Q: The target is a PqqD family protein from Bacillota: MKLKDTFVTQEMDGEQVMVEADGGFAGMVRSNATAAFIIDQLKTETTKEAILDAMCKKYDAPRAVMAEDVDMVLANLKKIGALDA

The starting nanobody, numbered sequentially along its chain, is: EVQLLESGGGEVQPGGSLRLSCAASGFTFSDNYMSWYRQAPGKQREWVSTIDTGGDAEYAESVKGRFTISRDNAKNTLYLQMSSLRAEDTAVYYCAKKKFEVRGNEIDFNDGYYWGQGTLVTVKP

This is the structural model for those sequences.
């Protein structure tokens, strides 16, 4: 899975903001540091397990807790059409 | 508004059992992971168990094999069946749900939790 090339991110005041460049998604995604890290992993072809492994290296939290974060981000990105399967 | 209400705590002897419940409202329960955390006096809140939307569960090593998390999506209720209780299981137990906000055309990822008020479990020494 990978973030669609039409979705672009930028850093603003310690927060990541993502929009669709051509206006297909008529809103924006605001991400804290954790969600931004997950989205950054999606900028190249990856898997849920690869994202989760990267989170386990970065954060000192239970794997199941981080899996919840990953699933929540992925589910909502899929809802807005931001992901290539 | 998200509300989480724990119940079922009490006093129990070592080796005993309790079943905790958490009544949830204000969100789509079946679409959310649910967790139990606990906080012993003078300690930081610690993760106990998490159950995903499909009913698959993970446990802290300290409770694995003794505690079972489950959910009833029709009743919007989370459970924790505790058995073989030990003195170190004495804590306030909290039901927890990750925050997530959708505002019109905006998605706002938040890594905080909604917490219940907690229910006290005391295992006598």
């Amino acid at each position: 899975m990978k973030l669609k090339d039409t979705f672009v991110t930028q850093e603003m005041d310690g927060e990541q903001v993502m929009v669709e460049a051509d206006g297909g998604f008529a809103g924006m995604v605001r991400s804290n540091a954790t969600a931004a890290f997950i989205i950054d992993q999606l900028k190249t072809e990856t898997t849920k397990e690869a994202i989760l492994d990267a989170m386990c290296k970065k954060y000192d939290a239970p794997r199941a807790v981080m899996a919840e974060d990953v699933d929540m981000v992925l589910a909502n990105l899929k809802k807005i059409g931001a992901l290539d399967a | 508004e998200v509300q989480l209400l724990e119940s079922g705590g009490g006093e129990v002897q070592p080796g005993g059992s309790l079943r905790l419940s958490c009544a949830a409202s204000g969100f789509t329960f079946s679409d959310n992971y649910m967790s139990w955390y606990r906080q012993a006096p003078g300690k930081q809140r610690e993760w106990v168990s998490t159950i995903d939307t499909g009913g698959d569960a993970e446990y802290a090593e300290s409770v694995k094999g003794r505690f079972t998390i489950s959910r009833d999506n029709a009743k919007n209720t989370l459970y924790l069946q505790m058995s073989s209780l030990r003195a170190e299981d004495t804590a306030v137990y909290y039901c927890a749900k990750k925050k997530f906000e959708v505002r019109g055309n905006e998605i706002d990822f938040n890594d905080g939790y909604y917490w219940g008020q907690g229910t006290l479990v005391t295992v006598k020494p």

Every structure and effect described here is a computed prediction, not a measurement.

The first candidate is Y33D+D108S. The binder's Tyr33, in CDR1, rests against target Ala67, Glu68 and Asp71 and hydrogen-bonds to Asp71, while its Asp108, in CDR3, grazes target Arg30. Would this variant be expected to bind more weakly than the start, or more strongly?

A: Far more weakly, most likely, and no reliable pose emerges. Replacing an aromatic ring with a carboxylate beside two target acids is a plausible cause, but the two edits can't be separated here.

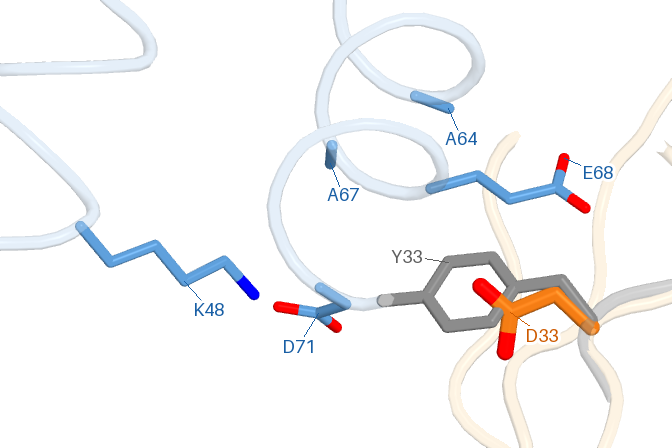
Y33D laid onto the earlier pose, with the old side chain gray, the new one orange, and target residues including Ala67, Glu68 and Asp71 blue. The close-ups each come from a single predicted structure, whose polar contacts are dashed; the description keeps to bonds found in a majority of the models.

Q: The binder's Phe100, in CDR3, lies against target Met72 and Asn76. Does F100W make this a better binder?

A: No, it's predicted to be about the same, so the start remains the incumbent. Tryptophan keeps the Met72 contact and loses Asn76. This helix surface seems to accept either aromatic without rewarding the larger one.

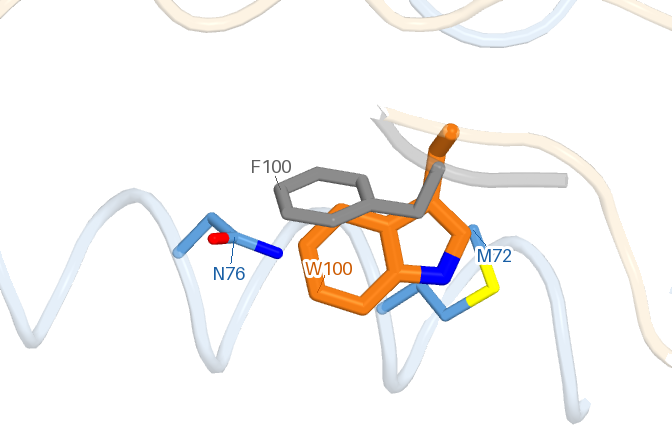
F100W beside target Met72 and Asn76.

Q: Y33F+F109V removes the binder's Tyr33 hydroxyl, next to target Asp71, and shrinks its Phe109. That CDR3 residue contacts target Val29, Ala35, Val73 and Asn76, and its backbone bonds to Arg30 and Asn32. Would the pair be worth keeping?

A: No, predicted binding declines sharply, and the binder can't be placed with confidence. A lost hydrogen bond, an underfilled hydrophobic site, or both could be responsible.

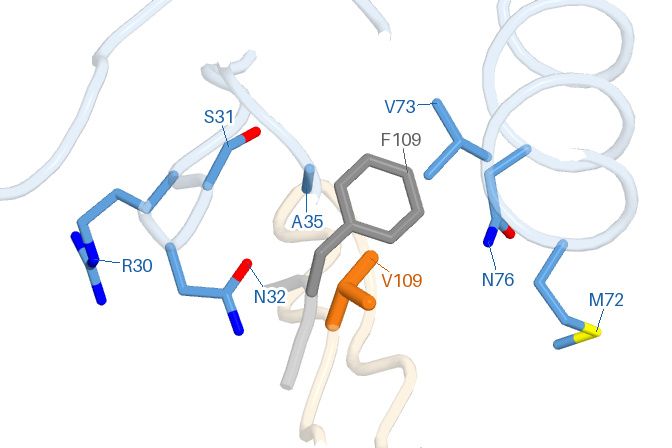
F109V among target residues including Ala35, Val73 and Asn76.

Q: In CDR3, the binder's Asn105 touches target Ala26, hydrogen-bonds to its backbone, and pairs main chain to main chain with target Met28. Does N105M weaken or strengthen binding?

A: It weakens it in the prediction. There is no trustworthy pose to inspect, but methionine lacks the hydrogen-bonding amide, which may matter beside the backbone of a target loop.

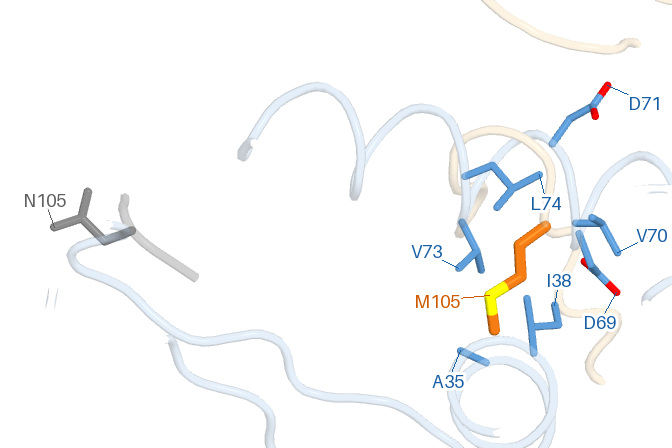
N105M laid onto the earlier pose, with target residues including Ala35, Asp69 and Val73.

Q: The binder's Lys98, in CDR3, lies along target Glu68 and Met72 and forms a salt bridge with Asp69. Does K98S leave the target bound more firmly than the incumbent does?

A: No, much less firmly, by prediction, and the pose becomes uncertain. Serine offers neither the reach nor the positive charge that probably suit this acidic stretch of helix.

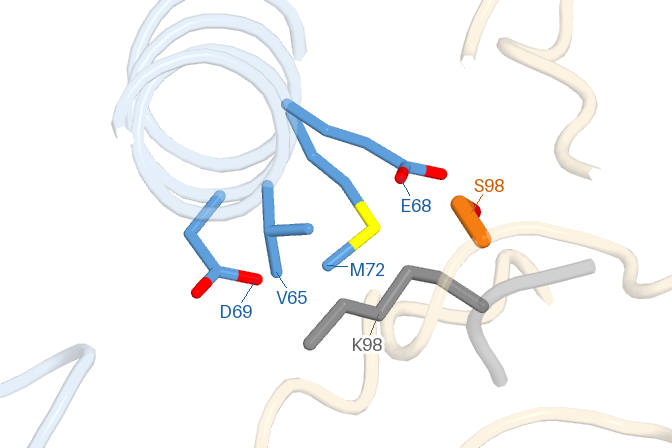
K98S laid onto the earlier pose, near target Val65, Glu68, Asp69 and Met72.

Q: E106H+N110T changes two CDR3 residues. Glu106 touches target Met28 and forms a salt bridge with Arg30, while Asn110 only brushes target Asn32. Would this candidate bind more weakly than the incumbent, or more strongly?

A: More strongly, the prediction says, and it becomes the incumbent. His106 sits against target Gly27 and Met28, and Thr110 makes a backbone hydrogen bond to target Asn32, as binder Phe109 loses one. The binder's Asp108 takes over the Arg30 salt bridge, and its Asn105 shifts toward target Phe25, losing its backbone bond with Met28. With so much rearranged, neither edit can claim the gain alone.

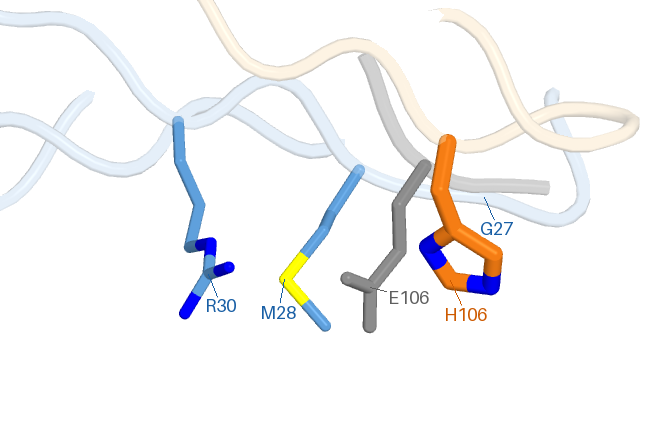
E106H beside target Gly27, Met28 and Arg30.

Q: The binder's Val102, also in CDR3, hardly reaches target Asn76. Does V102E make this a better binder?

A: Yes, it's predicted to, and the edit is carried forward. Glu102 forms a salt bridge with target Lys79, although the one between binder Asp108 and target Arg30 disappears. The gain likely comes from giving a nearly idle position a charged partner.

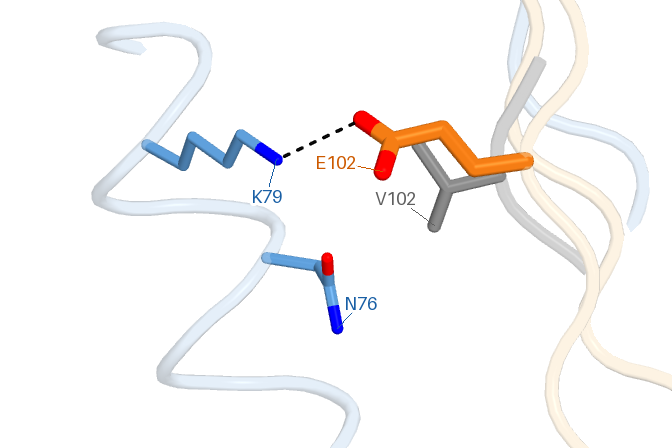
V102E with target Asn76 and Lys79.

Q: In CDR2, the incumbent's Glu58 touches target Arg63 and Ala64 and hydrogen-bonds to the backbone of both. Would E58D be worth keeping?

A: Not especially; predicted binding barely changes, and Glu58 stays. The shorter aspartate still touches Ala64 but makes neither hydrogen bond. Those bonds appear dispensable, perhaps because a negative charge near the start of a helix is favorable in itself.

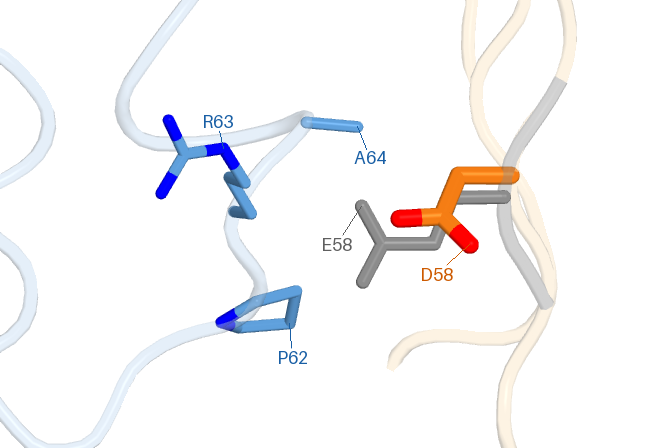
E58D near target Pro62, Arg63 and Ala64.

Q: The incumbent's His106 contacts target Gly27 and Met28 and hydrogen-bonds to the Met28 backbone. Does H106I weaken or strengthen binding?

A: It weakens modelled binding. Isoleucine touches target Met28 and Arg30 without that hydrogen bond. Binder Asn105 gains contacts with target Ala26 and Gly27, while binder Thr110 loses its bond to target Asn32. A branched, nonpolar side chain may seat this stretch of loop less well than a polar one.

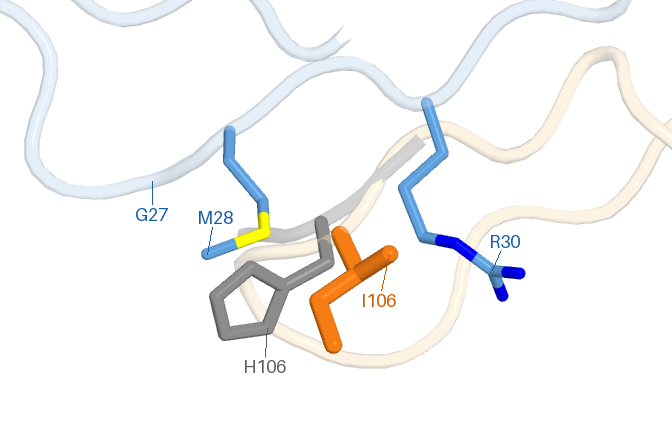
H106I beside target Gly27, Met28 and Arg30.

Q: The binder's Phe109 now nestles among target Val29, Ser31, Ala35, Met72, Val73 and Asn76, with backbone bonds to Arg30 and Asn32. Does F109L leave the target held more firmly?

A: No, far less firmly, according to the prediction. Leucine keeps those backbone bonds and much of the packing but loses Ser31 and Met72, and binder Thr110 loses its bond to Asn32. Hydrophobicity alone seems insufficient; the site probably needs the ring's size and flat shape.

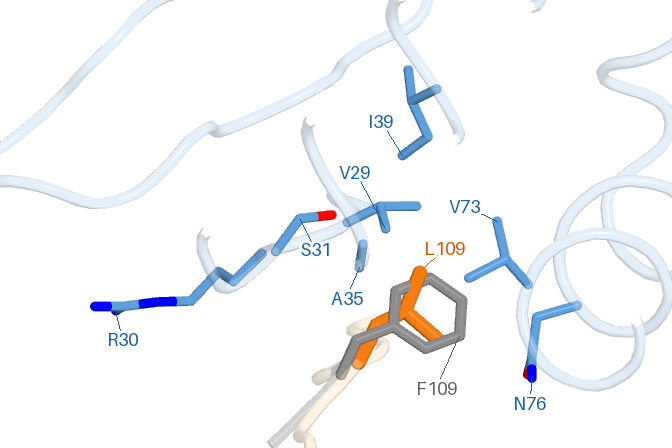
F109L among target residues including Val29, Ala35, Val73 and Asn76.

Q: E58I replaces the binder glutamate that bonds to the backbone of target Arg63 and Ala64. Would it bind more weakly than the incumbent, or more strongly?

A: Far more weakly is the expectation, with no dependable pose. Since aspartate is tolerated, the likely trouble is putting a branched hydrocarbon where the target's backbone favors an acidic, or at least polar, neighbor.

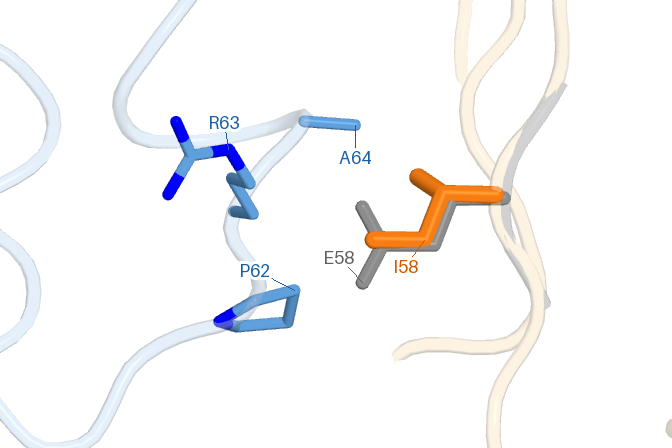
E58I laid onto the earlier pose, near target Pro62, Arg63 and Ala64.

Q: The binder's Tyr33 still covers target Ala67, Glu68 and Asp71 and hydrogen-bonds to Asp71. Does Y33L make a better binder?

A: No, a much worse one, as modelled. Leucine touches only Asp71. Binder Ser35, Tyr37 and Thr50 gain hydrogen bonds to target Glu68, but contacts with target Pro62 and Ala64 are lost. Tyrosine's broad ring and hydroxyl may help set how the binder sits on this helix.

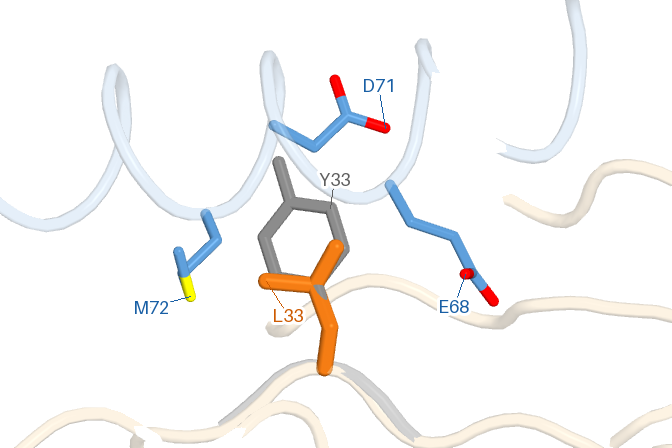
Y33L, with the old binder laid onto the new pose, near target Glu68, Asp71 and Met72.

Q: The incumbent's Asp108 leans on target Arg30, no longer with a salt bridge. Would D108T be worth keeping?

A: Yes, predicted binding improves, making this the new incumbent. Thr108 only skims Arg30, so the contacts don't explain the gain. Threonine favors extended backbones and might steady binder Ile107 and Phe109, which pair with the target's strand.

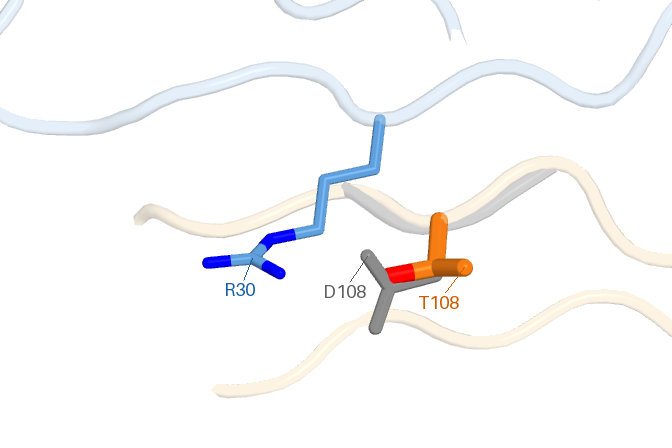
D108T next to target Arg30.

Q: The binder's Asp111, in CDR3, hydrogen-bonds to target Asn32. Does D111Y weaken or strengthen binding?

A: It greatly weakens computed binding. Tyrosine touches target Asn32, Ala35 and Asp69 but gives up the hydrogen bond. Binder Lys98 also loses target Met72, and binder Ile107 loses target Val29. The bulky ring probably disturbs a fit that a small polar group supports.

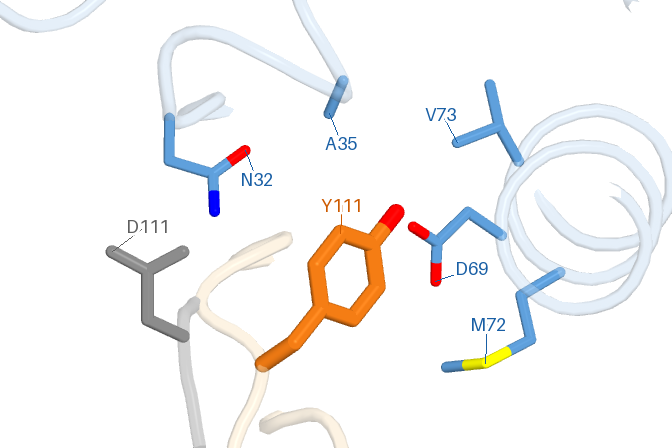
D111Y among target residues including Asn32, Ala35 and Asp69.

Q: H106E restores the binder's original glutamate where histidine touches target Gly27 and Met28 and bonds to the Met28 backbone. Is the target bound more firmly than by the incumbent?

A: No, about as firmly in the prediction, so His106 stays. Glutamate keeps only the packing against Met28, while binder Asn105 regains its backbone bond with that residue. Either polar side chain seems acceptable. That hints that N110T mattered in the earlier pair, though the surrounding sequence has since changed.

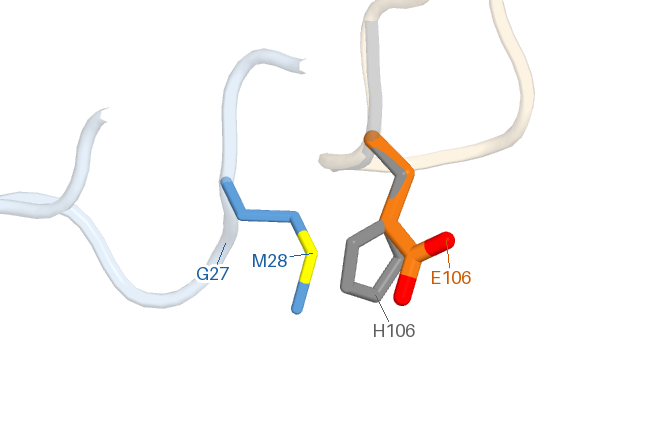
H106E beside target Gly27 and Met28.

Q: Y33R puts a positive charge where the binder's tyrosine meets target Ala67, Glu68 and Asp71. Would it bind more weakly than the incumbent, or more strongly?

A: Much more weakly, the prediction suggests. Arginine touches the same residues and forms a salt bridge with Asp71, but it also comes close to target Lys48. Binder Ser35 and Tyr37 gain bonds to target Glu68, while binder Glu58 loses its bond to target Ala64. Repulsion from Lys48 and the altered seating may outweigh the new charge pair.

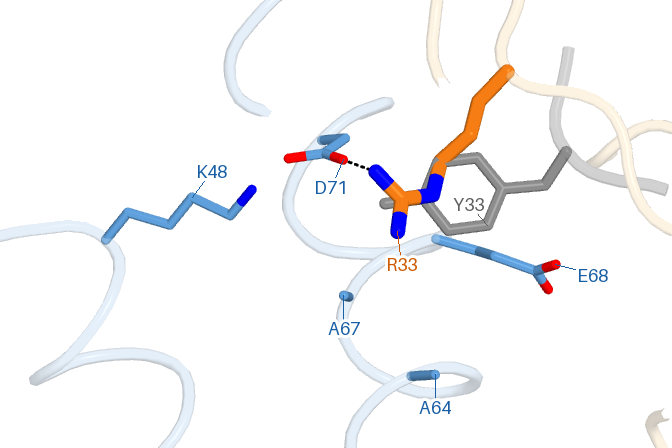
Y33R with target residues including Lys48, Glu68 and Asp71.

Q: The binder's Lys99, in CDR3, makes only glancing contact with target Met72. Does K99R make a better binder?

A: Yes, by prediction it does, and it is kept. Arg99 scarcely touches Met72 either, so its own contacts don't explain the result. Binder Lys98 gains a backbone hydrogen bond to target Glu68, and binder Ile107 and Thr108 settle against target Asn76 and Arg30, respectively. Lys98 loses target Met72 and Ile107 loses target Val29. The benefit may be indirect, through the shape of CDR3.

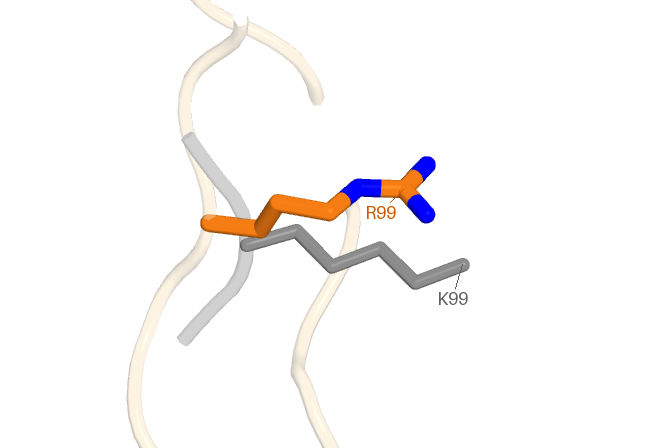
K99R, with no target residue close enough to be drawn.

Q: Which design comes out best overall?

A: The one carrying K99R+V102E+E106H+D108T+N110T. It is predicted to bind far better than the start, with a confidently modelled interface. Its sequence is: EVQLLESGGGEVQPGGSLRLSCAASGFTFSDNYMSWYRQAPGKQREWVSTIDTGGDAEYAESVKGRFTISRDNAKNTLYLQMSSLRAEDTAVYYCAKKRFEERGNHITFTDGYYWGQGTLVTVKP

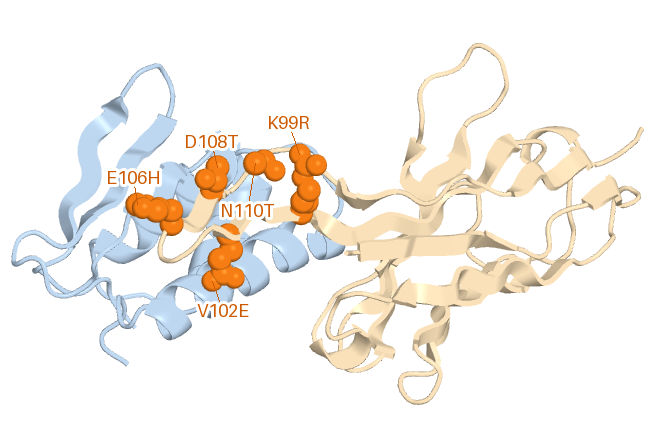
The whole final complex, with the target pale blue, the binder pale orange, and side chains that differ from the start as orange spheres.

Q: What does this target want from a binder?

A: The predictions favor a binder that grips a helix and the neighboring strand together. Along the helix, they favor binder Tyr33 against target Asp71, Lys98 paired with target Asp69, an acid at binder position 58 near target Ala64, and Glu102 reaching target Lys79. Either phenylalanine or tryptophan serves at binder position 100, and arginine is preferred to lysine at 99.

Along the strand, binder Ile107 and Phe109 pair with the target's backbone, and the Phe109 ring fills the site between target Val29, Ala35 and Val73. Around them, the predictions favor polar binder residues: asparagine at 105, histidine or glutamate at 106, threonine at 108 and possibly 110, and aspartate at 111 facing target Asn32.

They disfavor shrinking the binder's Phe109 or Lys98, trading its Tyr33 for leucine or arginine, and putting hydrophobic bulk at its positions 58, 105, 106 or 111, even where that adds new contacts.